# Shaping a minibinder for Spindlin-1-like

The starting design is a 63-residue minibinder that meets its target, a Spindlin-1-like protein from jawed vertebrates, through four strands and a short tail.

Target sequence: MMSKKRGRKRSSGELSDTLTPDPNSIVGVRIQHNWRERGNQSKWKGTVLDRLSVNPSLFMVKYDGFDCVYGIELFKDERVSNLQVLSESVVNNKIRIPPEAEELVGKAVEHLFEKEDGEKNEWRGMVLSRAPIMTNWYYITYEKDPVLYMYQLWDDYADGDLRILPEAGNLCLTKGD

Starting design: QLLNYDFGDNAEVLFQRTYRDEDDGEEYTVTRYLVKEDGEKYFVIQRENVETGEATLQVYALR

The binder's Phe15, Phe43, Ile45, Tyr60 and Leu62 cover a largely hydrophobic surface that includes target Met60, Leu128, Tyr139, Thr141, Val147 and Leu148. Binder Arg32 hydrogen-bonds to the target stretch from Thr141 to Asp145, and binder Arg63 forms a salt bridge with target Asp50.

All structures and binding effects here come from computation, not measurement. Each variant is built on and compared with the incumbent, the best design so far. Swaps always refer to the binder.

## Variant 1: A61I

What does A61I do in strand 4?

Prediction: The swap is predicted to be very harmful. Binder Ala61 only grazes target Asp50, Leu52, Met60 and Tyr139, and with isoleucine no reliable pose emerges. A larger, branched side chain may not fit among these neighbours.

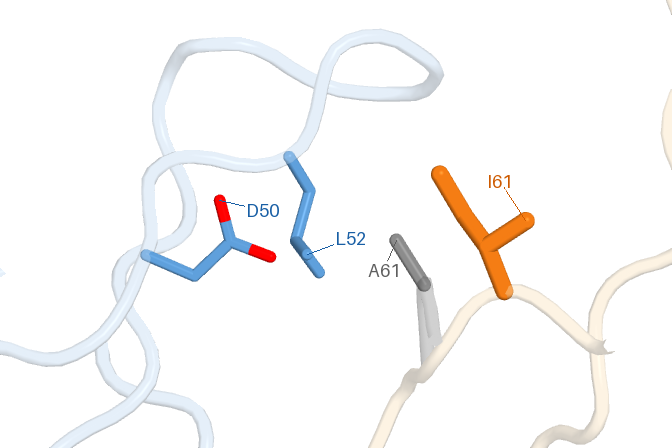
A61I beside target Asp50 and Leu52, with the old side chain gray, the new one orange and target residues blue. Here and below, any dashes link polar atoms that lie close in one sampled model; the text follows the consensus of the predictions, so the two can differ.

## Variant 2: Y60H

How does Y60H, exchanging one ring for another in strand 4, fare?

Prediction: The modelled interaction gets much weaker. Binder Tyr60 rests against target Met60 and Leu148, whereas the histidine variant cannot be placed with confidence. These nonpolar partners may be poorly served by a smaller, more polar ring.

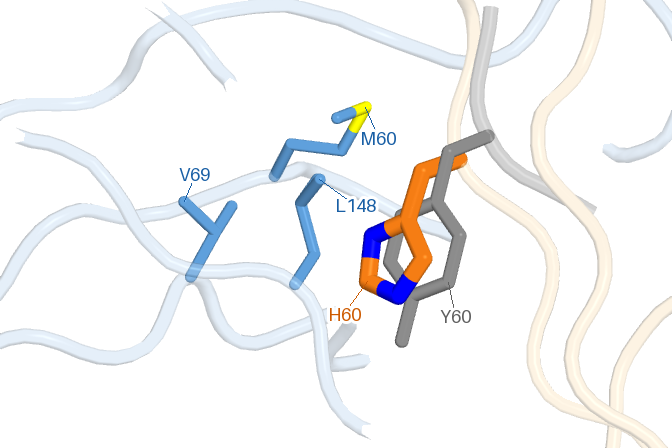
Y60H with target Met60, Val69 and Leu148.

## Variant 3: Q16V and I45Q

What follows from Q16V in strand 1 and I45Q in strand 3?

Prediction: The predicted effect is strongly negative. In the incumbent, Gln16 touches target Lys175 and Ile45 touches target Val147; the variant has no dependable pose. A polar amide plausibly suits that valine less well than isoleucine does, but either swap could be responsible.

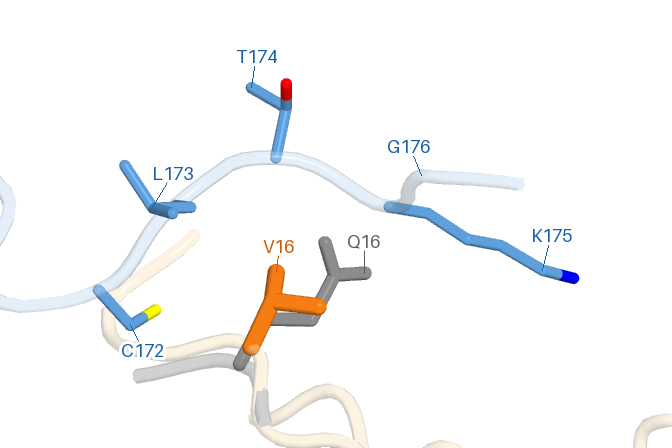
Q16V laid onto the earlier pose, with target Cys172 through Gly176.

## Variant 4: F15W and Y60L

What happens when F15W enlarges one aromatic side chain and Y60L removes another?

Prediction: The pair is predicted to be deleterious. Binder Phe15, in strand 1, nestles among target Gly125, Thr141, Tyr142, Glu143, Leu171 and Cys172. Tryptophan might crowd this site, and leucine might cover target Met60 and Leu148 less well. Without a trustworthy pose, both remain inferences.

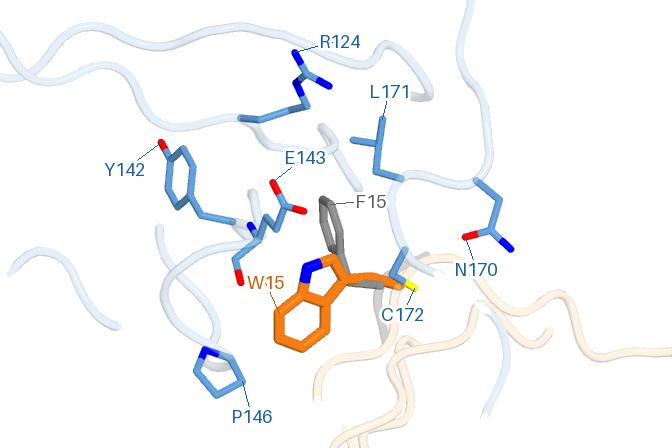
F15W laid onto the earlier pose, with target residues including Arg124, Tyr142, Glu143 and Leu171.

## Variant 5: L2I, Q16L and Y60I

How do the aliphatic replacements L2I, Q16L and Y60I act together?

Prediction: They are predicted to be highly harmful. The binder's loop residue Leu2 has no stable target contact, while Gln16 and Tyr60 both have partners. The variant's placement is uncertain. Loss of the tyrosine is a reasonable suspect, given Y60H.

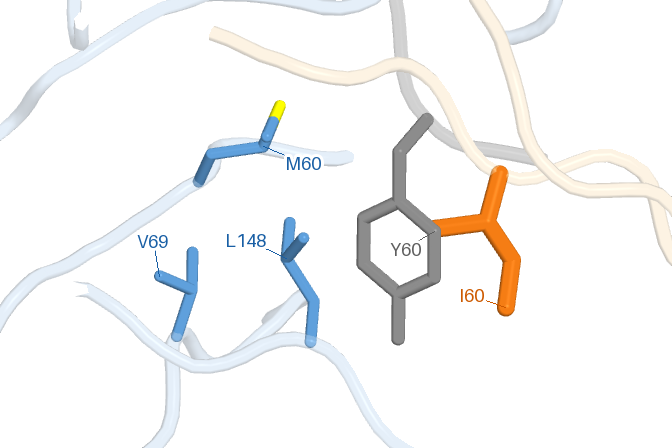
Y60I laid onto the earlier pose, with target Met60, Val69 and Leu148.

## Variant 6: L14F, R32L and Y60R

What comes of combining L14F, R32L and Y60R?

Prediction: The modelled interaction becomes far weaker, and no convincing pose remains. Binder Leu14 shares a backbone hydrogen bond with target Leu171, which phenylalanine could in principle keep. R32L, in strand 2, removes a hydrogen-bonding side chain, and Y60R brings charge to a position facing nonpolar residues. Their effects cannot be separated.

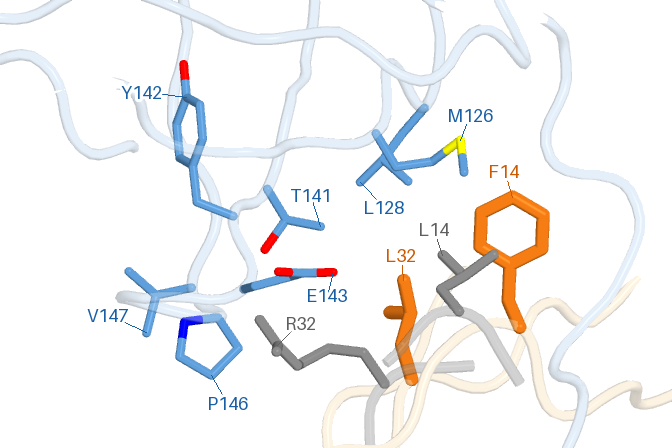
R32L and L14F, with target residues including Met126, Leu128, Thr141 and Pro146.

## Variant 7: R32A, Y42K and L62I

How does the design respond to R32A, Y42K and L62I?

Prediction: This set is predicted to be severely deleterious. Besides Arg32's hydrogen bonds, the incumbent has Tyr42 against target Val54, and Leu62 against target Leu128, Ser129 and Tyr139. The variant cannot be positioned reliably. Lost bonds, added charge or altered branching could each contribute.

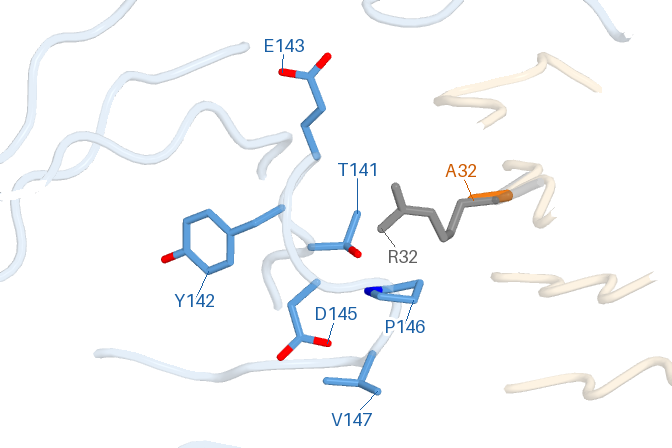
R32A laid onto the earlier pose, with target residues including Thr141, Tyr142, Glu143 and Asp145.

## Variant 8: L2M, R17H and I45R

What is the effect of L2M, R17H and I45R?

Prediction: A large negative effect is predicted. Binder Leu2 has no lasting partner, and Arg17 in strand 1 only brushes target Glu143 and Lys144. I45R puts a long, charged side chain where isoleucine meets target Val147. That is a possible mismatch, though there is no credible pose to confirm it.

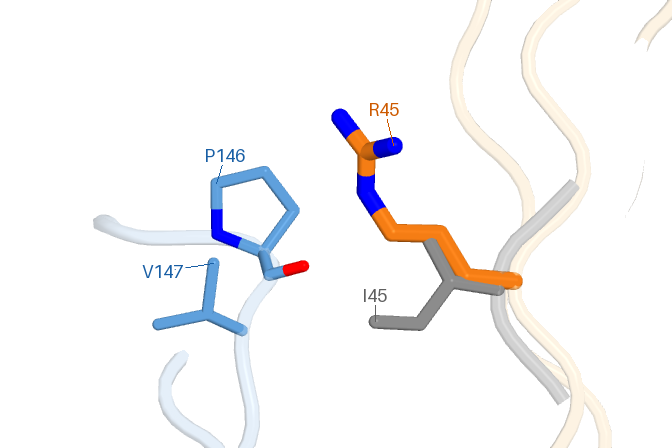
I45R laid onto the earlier pose, with target Pro146 and Val147.

## Variant 9: F43L

What does F43L, from aromatic to aliphatic, do in strand 3?

Prediction: The swap is predicted to be helpful. Leucine keeps phenylalanine's contacts with target Leu128, Thr141 and Leu148. Binder Lys41 gains a hydrogen bond to the backbone of target Leu128, and binder Leu62 reaches target Leu148. The smaller hydrophobe may let its neighbours settle closer. F43L is carried forward.

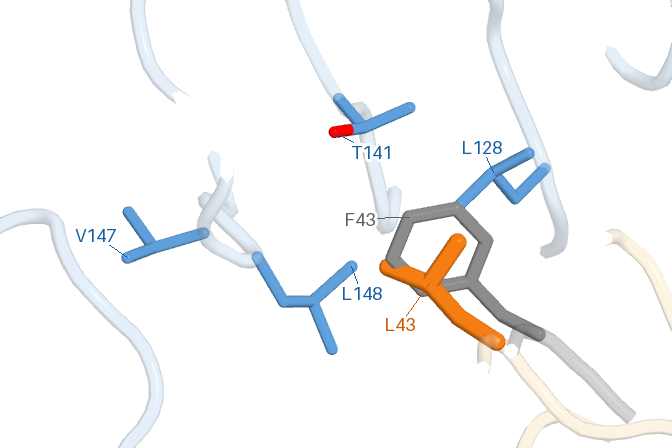
F43L with target Leu128, Thr141, Val147 and Leu148.

## Variant 10: R32S and Q58E

How do R32S in strand 2 and Q58E in strand 4 fare?

Prediction: The modelled interaction gets stronger. Binder Arg32 hydrogen-bonds to the backbone of target Tyr142, Glu143 and Asp145, whereas serine merely skims target Pro146. Binder position 58 has no steady partner before or after, and the contacts gained with F43L disappear.

The contacts do not explain this result, and neither swap is tested alone. Both join F43L in the incumbent.

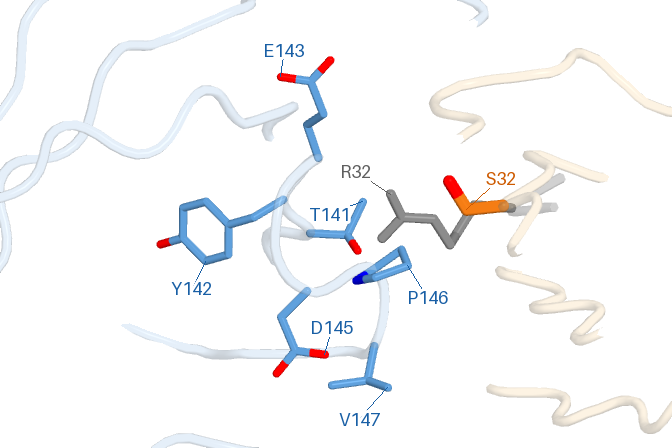
R32S with target residues including Tyr142, Glu143, Asp145 and Pro146.

## Variant 11: E37V, L43F and I45T

What happens when E37V and I45T accompany the reversal L43F?

Prediction: The combination is predicted to be very deleterious, with no reliable pose. Binder Glu37 has no regular contact, and phenylalanine has already been accommodated at position 43. Suspicion therefore leans toward I45T, whose smaller, more polar side chain may cover target Pro146 and Val147 poorly.

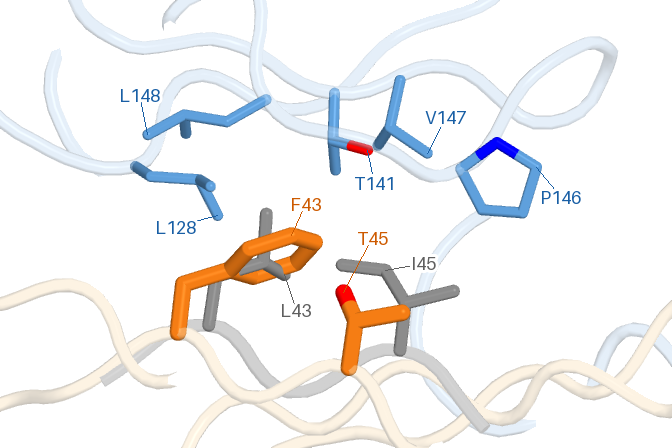
L43F and I45T with target Leu128, Thr141, Pro146, Val147 and Leu148.

## Variant 12: R17Q, S32V and Y60F

What do R17Q, S32V and Y60F do together?

Prediction: Their predicted effect is sharply negative. Locally, little looks amiss: Gln17 hydrogen-bonds to the backbone of target Glu143, Val32 grazes target Pro146, and Phe60 still meets target Met60 and Leu148. However, the binder shifts, and its Phe15 loses target Arg124, Gly125 and Met126. That displacement may be the cost, though it cannot be assigned to one swap.

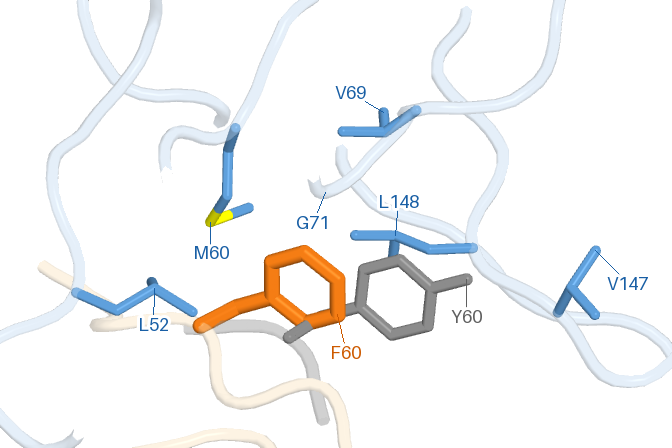
Y60F with target residues including Leu52, Met60, Val69 and Leu148.

## Variant 13: I45L

What does I45L, moving a side-chain branch in strand 3, do?

Prediction: The swap is predicted to be roughly neutral. Leucine lies against target Pro146 and Val147 as isoleucine does, although binder Phe15 loses target Arg124. The site appears to accept either hydrophobic shape. The incumbent keeps Ile45.

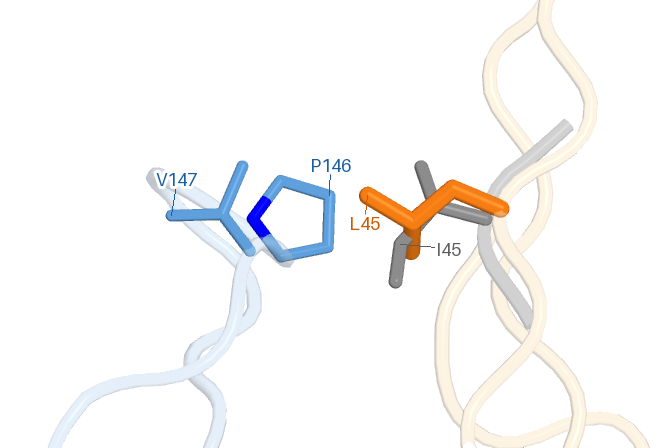
I45L with target Pro146 and Val147.

## Variant 14: K41R, L43F and I45L

How do K41R, L43F and I45L, all in strand 3, combine?

Prediction: Together they are predicted to be beneficial. Lys41 lightly touches target Leu128, and arginine extends that light touch to target Ser129 and Leu173. Phe43 keeps leucine's partners and adds target Val147, while Leu45 holds that valine but gives up target Pro146. Elsewhere in the binder, Tyr60 gains target Val69, Leu62 gains target Ser129, and Phe15 loses target Arg124.

Since F43L is favored in variant 9, the preferred residue at 43 may depend on its neighbours. No single swap earns the credit, and all three are carried forward.

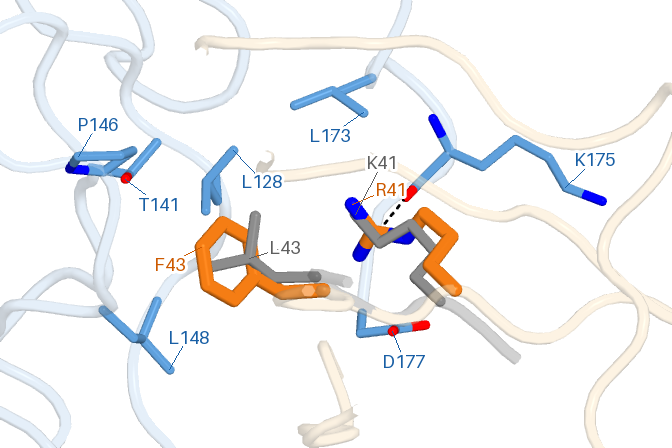
L43F and K41R with target residues including Leu128, Thr141, Leu148 and Leu173.

## Variant 15: Y5M and V59S

What follows from Y5M in a loop and V59S in strand 4?

Prediction: The modelled interaction weakens greatly. In the incumbent, Tyr5 leans on target Val54 and Val59 on target Leu52. Methionine makes no stable contact, and serine only brushes those two residues. Binder Tyr42 also loses target Val54, and binder Tyr60 loses target Val69. Reduced cover of this hydrophobic patch is a likely cause.

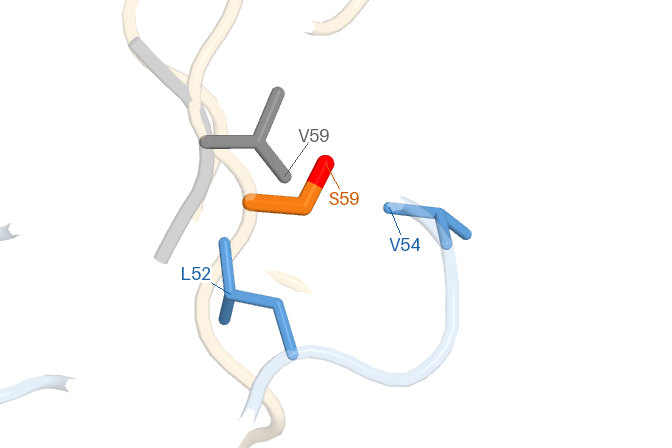
V59S with target Leu52 and Val54.

## Variant 16: R17Q and S32W

How does the design respond to R17Q and S32W?

Prediction: The pair is predicted to be strongly harmful. The incumbent's Arg17 now hydrogen-bonds to the backbone of target Lys144 and lies against that residue and target Pro146. Binder Ser32 touches the same proline. The variant has no dependable pose. Glutamine may lack the reach, or tryptophan may crowd the target loop.

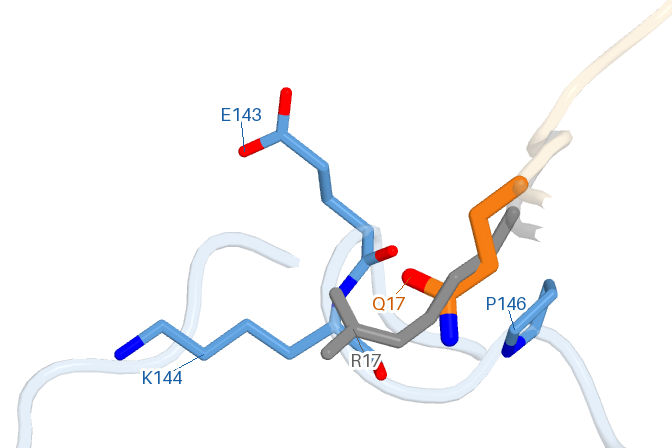
R17Q laid onto the earlier pose, with target Glu143, Lys144 and Pro146.

## The resulting design

Variant 14 is the best overall, with a confidently modelled interface and a predicted interaction far stronger than at the start. It carries R32S, K41R, I45L and Q58E, with position 43 back to phenylalanine.

Final sequence: QLLNYDFGDNAEVLFQRTYRDEDDGEEYTVTSYLVKEDGERYFVLQRENVETGEATLEVYALR

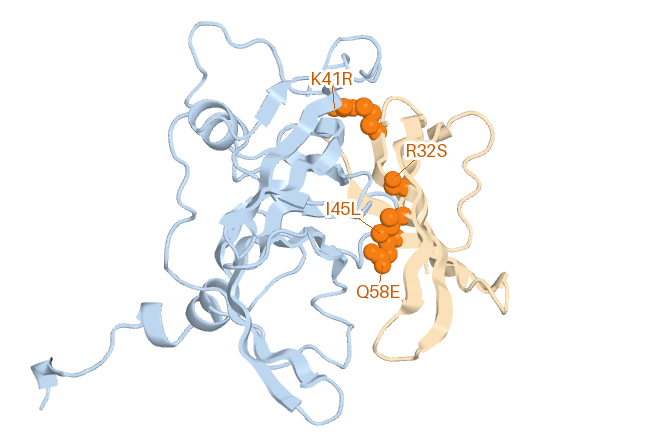
The whole final complex, with the target pale blue, the binder pale orange and side chains that differ from the start as orange spheres.

## What this target wants

The predictions favor a hydrophobic binder face. Phe15 covers target Gly125, Met126 and Thr141 through Glu143. Phenylalanine or leucine at 43 meets target Leu128, Thr141 and Leu148, and leucine or isoleucine at 45 meets target Val147. Binder Tyr60 sits against target Met60, Val69, Tyr70 and Leu148, and every variant replacing it is predicted to be worse.

Around this centre, the favored binder keeps Tyr5, Tyr42 and Val59 over the patch formed by target Leu52 and Val54. Its Leu62 lies on target Leu128, Ser129 and Tyr139, and its Arg63 pairs with target Asp50. At the target loop holding Lys144 and Pro146, it offers a long hydrogen-bond donor, Arg17, alongside Val30 and a small Ser32.

The predictions argue most directly against isoleucine at binder position 61 and histidine at 60. They also disfavor polar or charged residues at 45, serine at 59 and bulky hydrophobes at 32, although that evidence comes only from combined swaps.